Biochemist: The target is a maltose/galactoside acetyltransferase domain-containing protein: MELEEFLDYLNSGKPVEGNSEYLEYMNELSQEAMKITVELNNAYHEPAEVREYFAKLTGKKIDESFCLFPPFYTDCGKNITIGKNVFINSGCRFQDQGGVFIGDNALIGHNLVLATLNHDFSGTNRNTLLPAPIIIKTNVWIGANVTVLPGVTIGENAVVGAGAVVTKDVPANAVVAGVPARIIKTIKS

The starting nanobody, numbered sequentially like the target, is: QVQLVESGGGLVQAGGSLRLSCAASGFTSSIKIMGWYRQAPGKEREFVAAINIGLDKTYYADSVKGRFTISRDNAKNTVYLQMNSLKPEDTAVYYCAVGALLYDPSSPLSLYWGQGTQVTVSS

Predicted complex (target, then binder):
Amino acid sequence: MELEEFLDYLNSGKPVEGNSEYLEYMNELSQEAMKITVELNNAYHEPAEVREYFAKLTGKKIDESFCLFPPFYTDCGKNITIGKNVFINSGCRFQDQGGVFIGDNALIGHNLVLATLNHDFSGTNRNTLLPAPIIIKTNVWIGANVTVLPGVTIGENAVVGAGAVVTKDVPANAVVAGVPARIIKTIKS
Amino acid sequence: QVQLVESGGGLVQAGGSLRLSCAASGFTSSIKIMGWYRQAPGKEREFVAAINIGLDKTYYADSVKGRFTISRDNAKNTVYLQMNSLKPEDTAVYYCAVGALLYDPSSPLSLYWGQGTQVTVSS
């Protein structure tokens, strides 16, 4: 199976069945990602080297303005798209098979968890994966220890308070906090 | 309550065209991916087409490429399937689908389906 075919399948939103060739290929990509993140996370690297590891992990060109503090973890890497002037603090974990899209100027705090796969709710279909993308728009600030669930869009200029669990879209210019996250104020433009 | 309402099905002669629509309501988050599936009598439900809004990209089953076009109304949570050059083997119930977002006992994590709209293509 080719990477483009796999990504097209996941990005079309089709369910991934528990014994499908897509699940098998997904597991191979996870193993490849772990080989890269072990090297990234277990020795000091200069910022330019960190960008090279991230480029290898994503299979995409990474803007030289990108900064990431290791450790970083991903279940794939190949379905991550990053804008310009993005900062990712240490300990972040992206489950990106369903698609992770991060806009320009995003500031991402420690230990962010992005989940893009759900298991089917039905007990008889629990092994089926349901992909849904996470979209983080321009100028978003995410505090430490946040969890974002599949299919969530975080709108432009939004702020997510530390420790929040984001279960629904966050409107542009909103400040959200809590579990589940709720709007606590709006940022004036 | 989450609802998907399909319309536009009907009876058409081979070589003809139909336009299906699906209106989505009751979702607490913006929909990122919408799709169409179909099920012929005695067969399993199969993928037809999908649109991924985040990537601005469309996907088609090989059996419908070049004949079917999926599109979306940006002002509404509505997706369309333009079906051209219809063949008898396109006869099926067509379902609109949207993926679930979150496990929540009150909001089940499943692929949401509409009730379906019948498309019948006569030779």
């Amino acid at each position: 199976m080719e990477l483009e075919e796999f990504l097209d399948y996941l990005n079309s939103g089709k369910p991934v069945e528990g014994n499908s060739e897509y699940l098998e290929y997904m597991n191979e990509l996870s193993q490849e990602a772990m080989k890269i993140t072990v090297e990234l996370n277990n020795a000091y690297h200069e910022p330019a080297e960190v960008r090279e590891y991230f480029a290898k992990l994503t299979g995409k060109k990474i803007d030289e303005s990108f900064c990431l503090f290791p450790p970083f973890y991903t279940d794939c890497g190949k379905n991550i798209t990053i804008g310009k002037n993005v900062f990712i603090n240490s300990g972040c974990r992206f489950q990106d098979q369903g698609g992770v899209f991060i806009g320009d100027n995003a500031l991402i705090g420690h230990n962010l968890v992005l989940a893009t796969l759900n298991h089917d709710f039905s007990g008889t279909n629990r092994n089926t994966l349901l992909p849904a993308p996470i979209i983080i728009k321009t100028n978003v600030w995410i505090g430490a220890n946040v969890t974002v669930l599949p299919g969530v869009t975080i709108g432009e200029n939004a702020v997510v308070g530390a420790g929040a669990v984001v279960t629904k879209d966050v409107p542009a210019n909103a400040v959200v906090a809590g579990v589940p996250a709720r709007i606590i104020k709006t940022i004036k433009s | 309550q989450v609802q998907l309402v399909e319309s536009g099905g009907g009876l058409v002669q081979a070589g003809g065209s139909l336009r299906l629509s699906c209106a989505a309501s009751g979702f607490t988050s913006s929909i990122k991916i919408m799709g169409w599936y179909r099920q012929a009598p005695g067969k399993e439900r199969e993928f037809v087409a999908a649109i991924n809004i985040g990537l601005d990209k469309t996907y088609y089953a090989d059996s419908v490429k070049g004949r079917f076009t999926i599109s979306r109304d940006n002002a509404k949570n509505t997706v369309y399937l333009q079906m051209n050059s219809l063949k008898p083997e396109d006869t099926a119930v067509y379902y609109c689908a949207v993926g679930a977002l979150l496990y929540d006992p009150s909001s089940p994590l499943s692929l949401y389906w509409g009730q379906g709209t019948q498309v019948t293509v006569s030779s």

How does it sit?

Structural biologist: CDR1 gathers around target D169, with binder K32 forming a salt bridge. CDR2 covers target D8, N11 and S12, while CDR3 reaches target N118 and F121. All structures here are computed, and each substitution's effect is inferred from a prediction of the interface, not measured.

Biochemist: The first mutant carries I33N, S106D and S107P. What do the original residues touch?

Structural biologist: I33 rests on target S12, G13 and P133; neither serine makes lasting contact. Predicted binding is greatly reduced. No reliable pose emerges, so contacts cannot explain the loss.

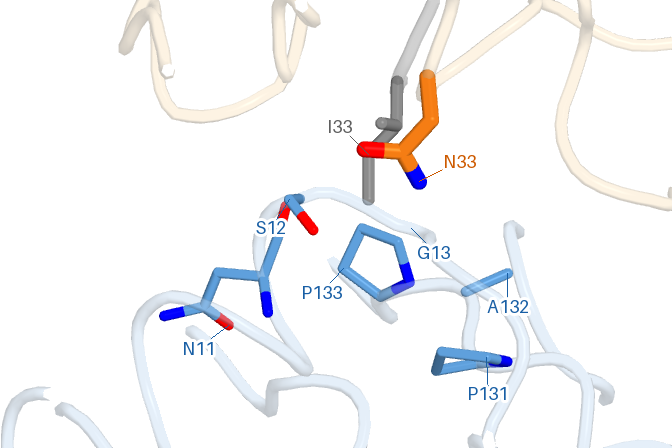
Binder I33N near target S12, G13 and P133, with the old side chain gray, the new one orange and target residues blue. Each close-up shows one of several predicted models, with close polar atoms joined by dashes; only those that persist from model to model count as bonds in the text.

Biochemist: What about I33N with S29E, G54S and G99I?

Structural biologist: Besides those I33 contacts, S29 hydrogen-bonds to the target D169 backbone, G54 grazes target I135, and G99 has no steady partner. Predicted binding is greatly improved, making this the baseline. The pose shifts, and binder K57 loses its salt bridge to target D8. But E29 pairs with target K168, N33 hydrogen-bonds to the target S12 backbone, S54 meets target I135, and I99 lies against target G13 and L130. Charge pairing and added nonpolar contact plausibly help, though no single substitution can take credit.

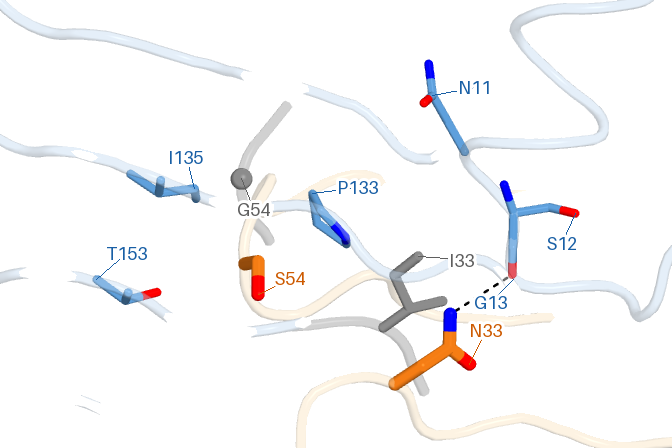
Binder I33N and G54S near target S12, P133 and I135.

Biochemist: And S54L, Y59F and P105K on that baseline?

Structural biologist: S54 contacts target I135, Y59 covers target D8, N11 and S12, and P105 touches target T167. The combination is predicted to be very harmful, with no dependable pose. Crowding at 54, the lost hydroxyl or an altered CDR3 could each be responsible.

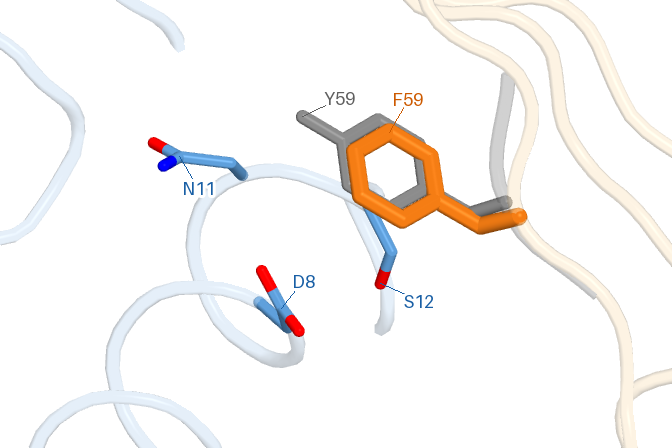
Binder Y59F beside target D8, N11 and S12.

Biochemist: What does S107P do alone?

Structural biologist: S107 only brushes target F121. The substitution is expected to reduce affinity. Proline does settle against that ring, but binder E29 loses its salt bridge to target K168, so stiffening this version of CDR3 may disturb contacts elsewhere.

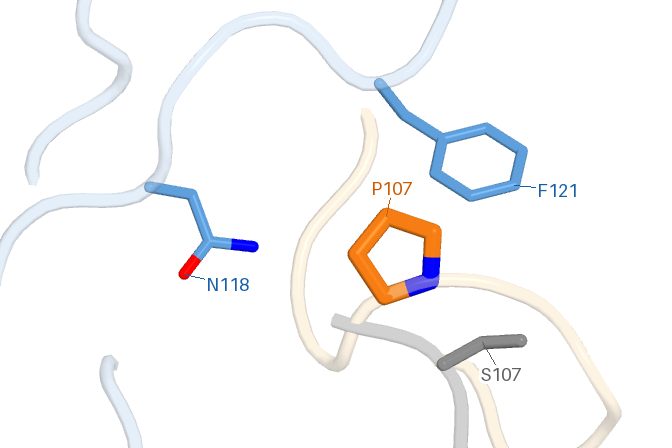
Binder S107P near target N118 and F121.

Biochemist: Next, E29D, S54A, S107E and L111D?

Structural biologist: E29 pairs with target K168, S54 meets target I135, S107 skims target F121, and L111 leans on target L130. Predicted binding is sharply reduced, and the placement becomes uncertain. Acids beside nonpolar target side chains are a possible cause.

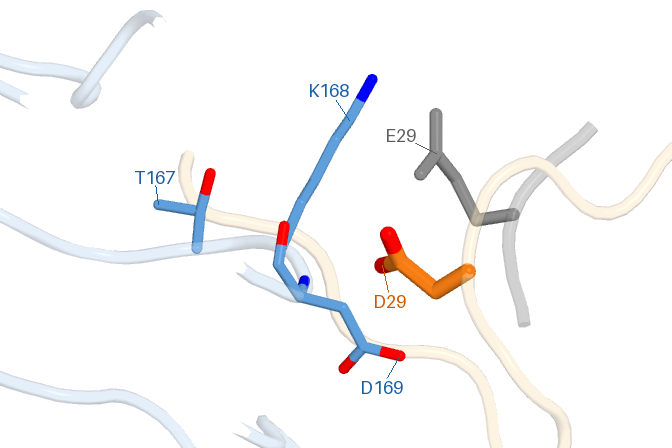
Binder E29D near target T167, K168 and D169.

Biochemist: How about L102G?

Structural biologist: L102, in CDR3, has no steady contact with the target. The substitution is predicted to be helpful and joins the baseline. Glycine makes no lasting contact either, so the interface offers no explanation; perhaps its flexible backbone lets the loop settle more comfortably.

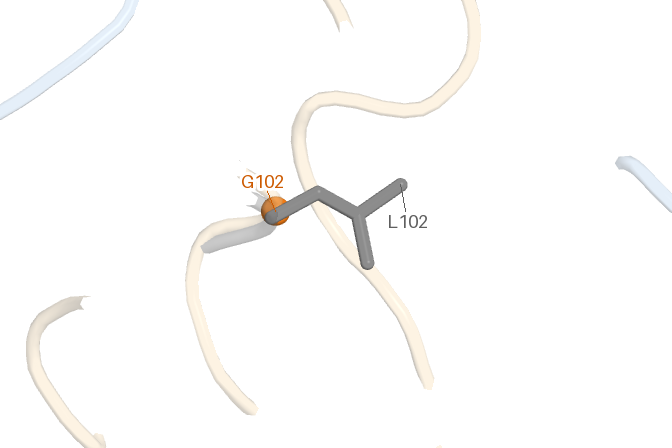
Binder L102G, with no target residue close enough to draw.

Biochemist: Then Y103D, P105S and S107P together?

Structural biologist: Y103 and P105 graze target K168 and L149 respectively, and S107 now rests on target F121. This mutant is expected to enhance affinity and becomes the baseline. D103 and S105 have no steady partners, and P107 stays on target F121. The gain appears at unchanged binder D104, which forms salt bridges with target K168 and R182. Since S107P alone was predicted to be harmful earlier, its effect probably depends on the surrounding loop.

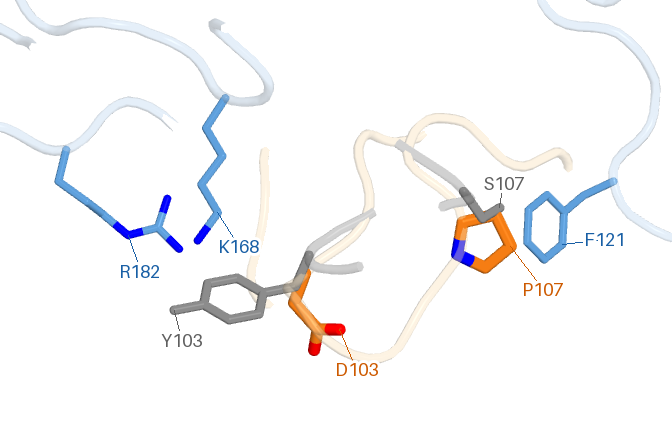
Binder S107P and Y103D, with target F121, K168 and R182.

Biochemist: What happens with P107I?

Structural biologist: P107 sits against target F121. With isoleucine, predicted binding is reduced. The contact with that ring survives, but both binder D104 salt bridges disappear. In this remodelled loop, proline's constrained backbone seems to help position the aspartate.

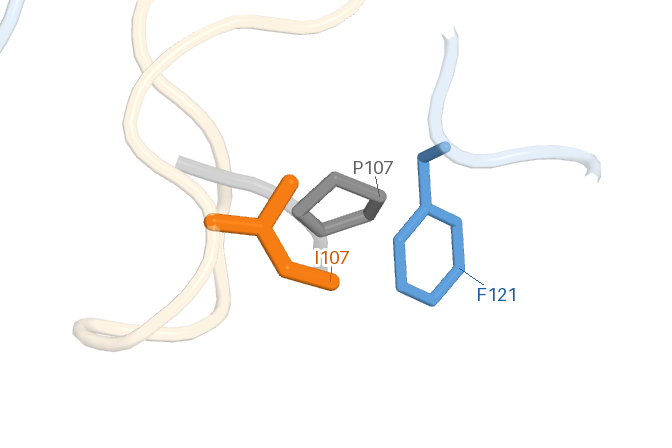
Binder P107I beside target F121.

Biochemist: And E29D, S54G and G102F?

Structural biologist: E29 pairs with target K168, S54 contacts target I135, and G102 has no steady partner. The set is predicted to be very harmful. D29 keeps the salt bridge, while G54 hardly reaches target I135 and F102 just brushes target F121. Thinner packing or lost loop flexibility may be the cost.

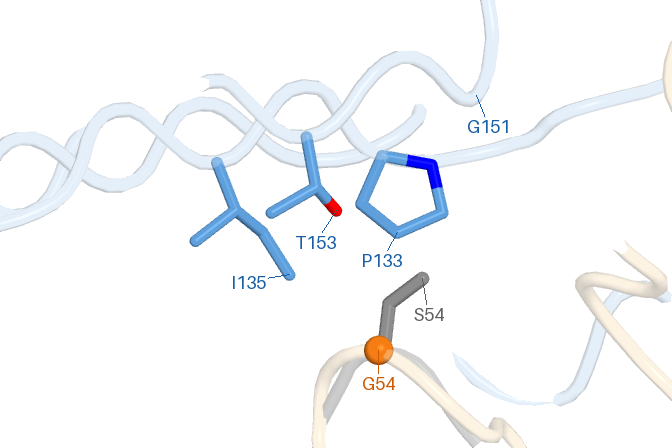
Binder S54G near target P133, I135, G151 and T153.

Biochemist: What of L55E, Y59I and P107F?

Structural biologist: L55 nestles against target N11, F101 and P133, Y59 covers target N11 and S12, and P107 meets target F121. These are expected to reduce affinity greatly, and no trustworthy pose remains. A charge facing a largely nonpolar patch is one suspect, but the tyrosine and proline go too.

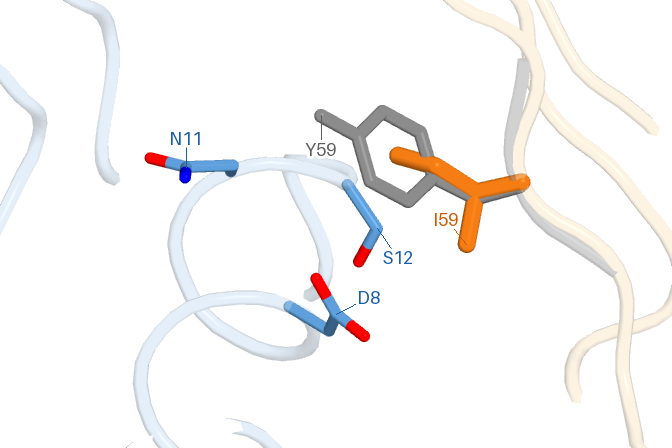
Binder Y59I, overlaid on the earlier design's pose, near target D8, N11 and S12.

Biochemist: Suppose we take E29R, S30Y, L101S and L111F?

Structural biologist: E29 pairs with target K168, and S30 hydrogen-bonds to target D169. Binder L101 lies against target G151 and K168, and L111 against target P15 and L130. Predicted binding is much reduced. R29 and S101 find no steady partners, and Y30 rests on target K168 instead. F111 keeps the leucine's contacts, but binder I99 and L109 leave target L130. Likely costs are the reversed charge near a lysine and a loosened nonpolar cluster.

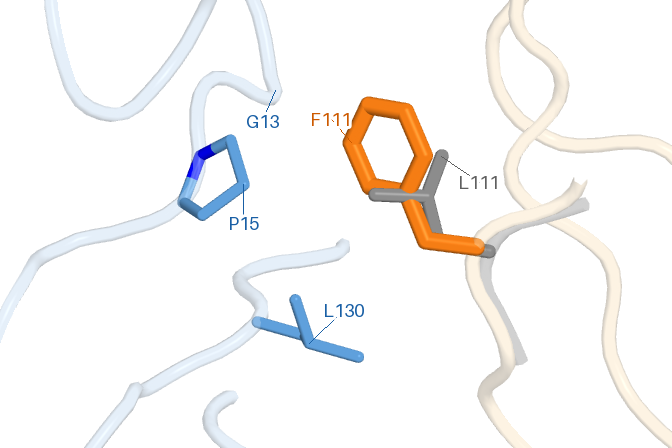
Binder L111F near target G13, P15 and L130.

Biochemist: How do E29D, N33I, P107E and L111D fare?

Structural biologist: N33 hydrogen-bonds to the target S12 backbone; the others contact target K168, F121, and P15 with L130, respectively. This mutant is predicted to be very harmful. I33 still touches target S12 without the hydrogen bond, and E107 stays on target F121, but D29 and D111 only graze target D169 and L130. Binder S30 loses its hydrogen bond and D104 its salt bridges, suggesting disruption across CDR1 and CDR3.

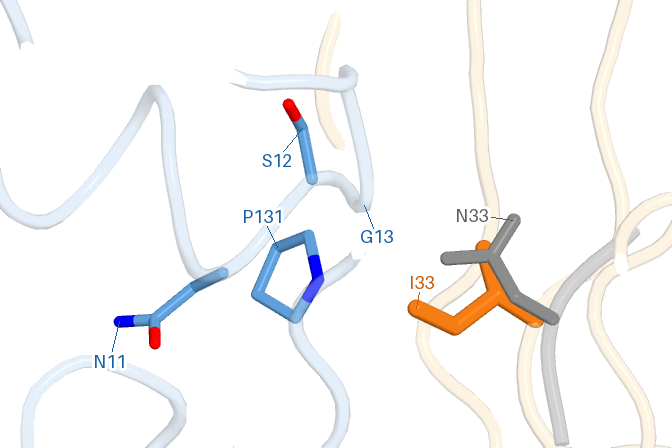
Binder N33I near target N11, S12, G13 and P131.

Biochemist: And S30E, S54E and S110A?

Structural biologist: S30 hydrogen-bonds to target D169, S54 meets target I135, and S110 skims target L130. The combination is expected to reduce affinity substantially. A110 changes little, but E30 lies against target D169, where like charges probably repel. E54 gains target P133 and a hydrogen bond to target T153, yet binder L55 loses that proline and K32 its packing against target G151.

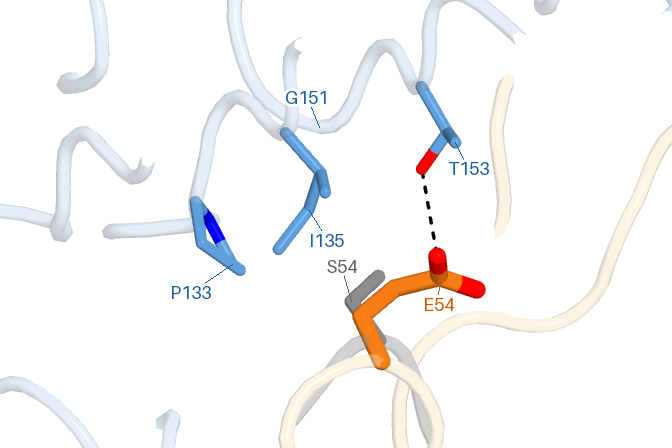
Binder S54E near target P133, I135, G151 and T153.

Biochemist: What about N33E, P107V, P108S and L109F?

Structural biologist: N33 bonds to the target S12 backbone. P107 contacts target F121, P108 target L149, and L109 target N118, L130 and A132. Predicted binding is greatly reduced, without a reliable pose. Removing both prolines might loosen CDR3, though the substitutions cannot be separated.

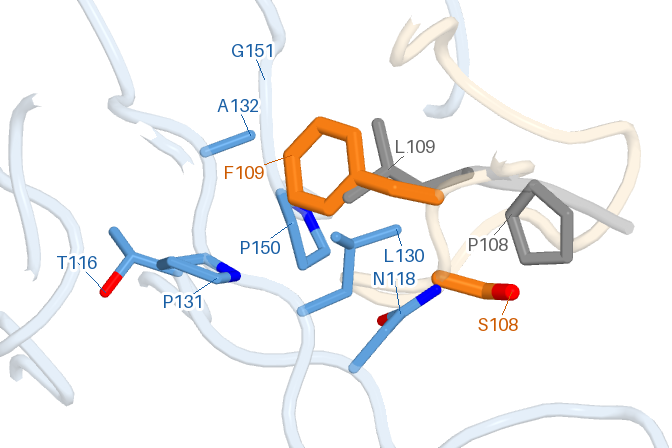
Binder L109F and P108S, overlaid on the earlier design's pose, near target N118, L130, A132 and P150.

Biochemist: And L55G by itself?

Structural biologist: L55 spans target N11, F101 and P133. Glycine there is predicted to be very harmful, leaving no credible pose. With nothing else changed, this suggests the leucine is a nonpolar anchor for CDR2.

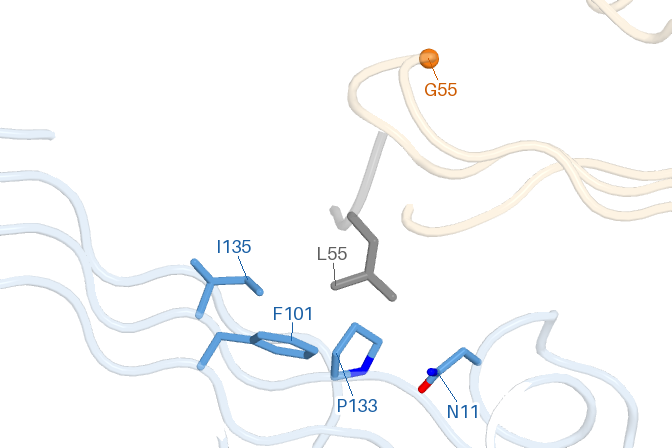
Binder L55G, overlaid on the earlier design's pose, near target N11, F101 and P133.

Biochemist: Which design comes out best overall?

Structural biologist: The baseline carrying S29E, I33N, G54S, G99I, L102G, Y103D, P105S and S107P. Its interface is confidently modelled, and predicted binding is greatly improved over the start: QVQLVESGGGLVQAGGSLRLSCAASGFTESIKNMGWYRQAPGKEREFVAAINISLDKTYYADSVKGRFTISRDNAKNTVYLQMNSLKPEDTAVYYCAVIALGDDSSPPLSLYWGQGTQVTVSS

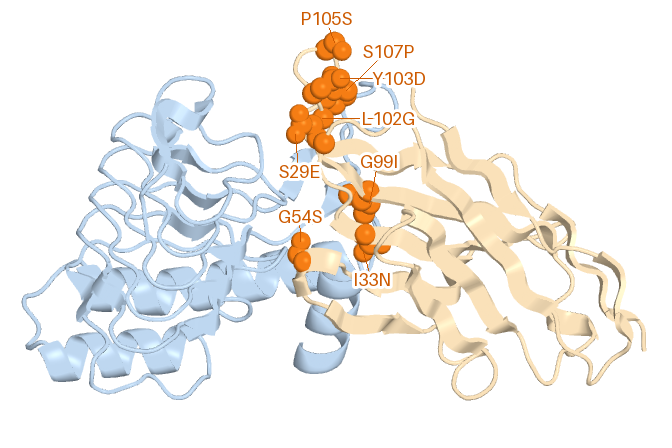
The whole final complex, target pale blue and binder pale orange, with side chains that differ from the start as orange spheres.

Biochemist: So what does this target want from a binder?

Structural biologist: The predictions favor nonpolar contacts flanked by matched charges. Binder L55 covers target F101 and P133, while I99, L109 and L111 surround target L130. Acids at binder 29 and 104 meet target K168, the latter also reaching R182, and binder K32 and S30 engage target D169. Binder N33 and N52 hydrogen-bond to the backbone of target S12 and N11, with Y59 alongside and a small serine at 54. CDR3 does best with glycine at 102 and, in the remodelled loop, proline at 107.

They disfavor stripping the side chain from binder 55 or replacing that proline with isoleucine. Less certainly, because these substitutions come in groups, they argue against an acid at binder 30, a positive charge at 29, and acids at 55 or 111, which face nonpolar target surface.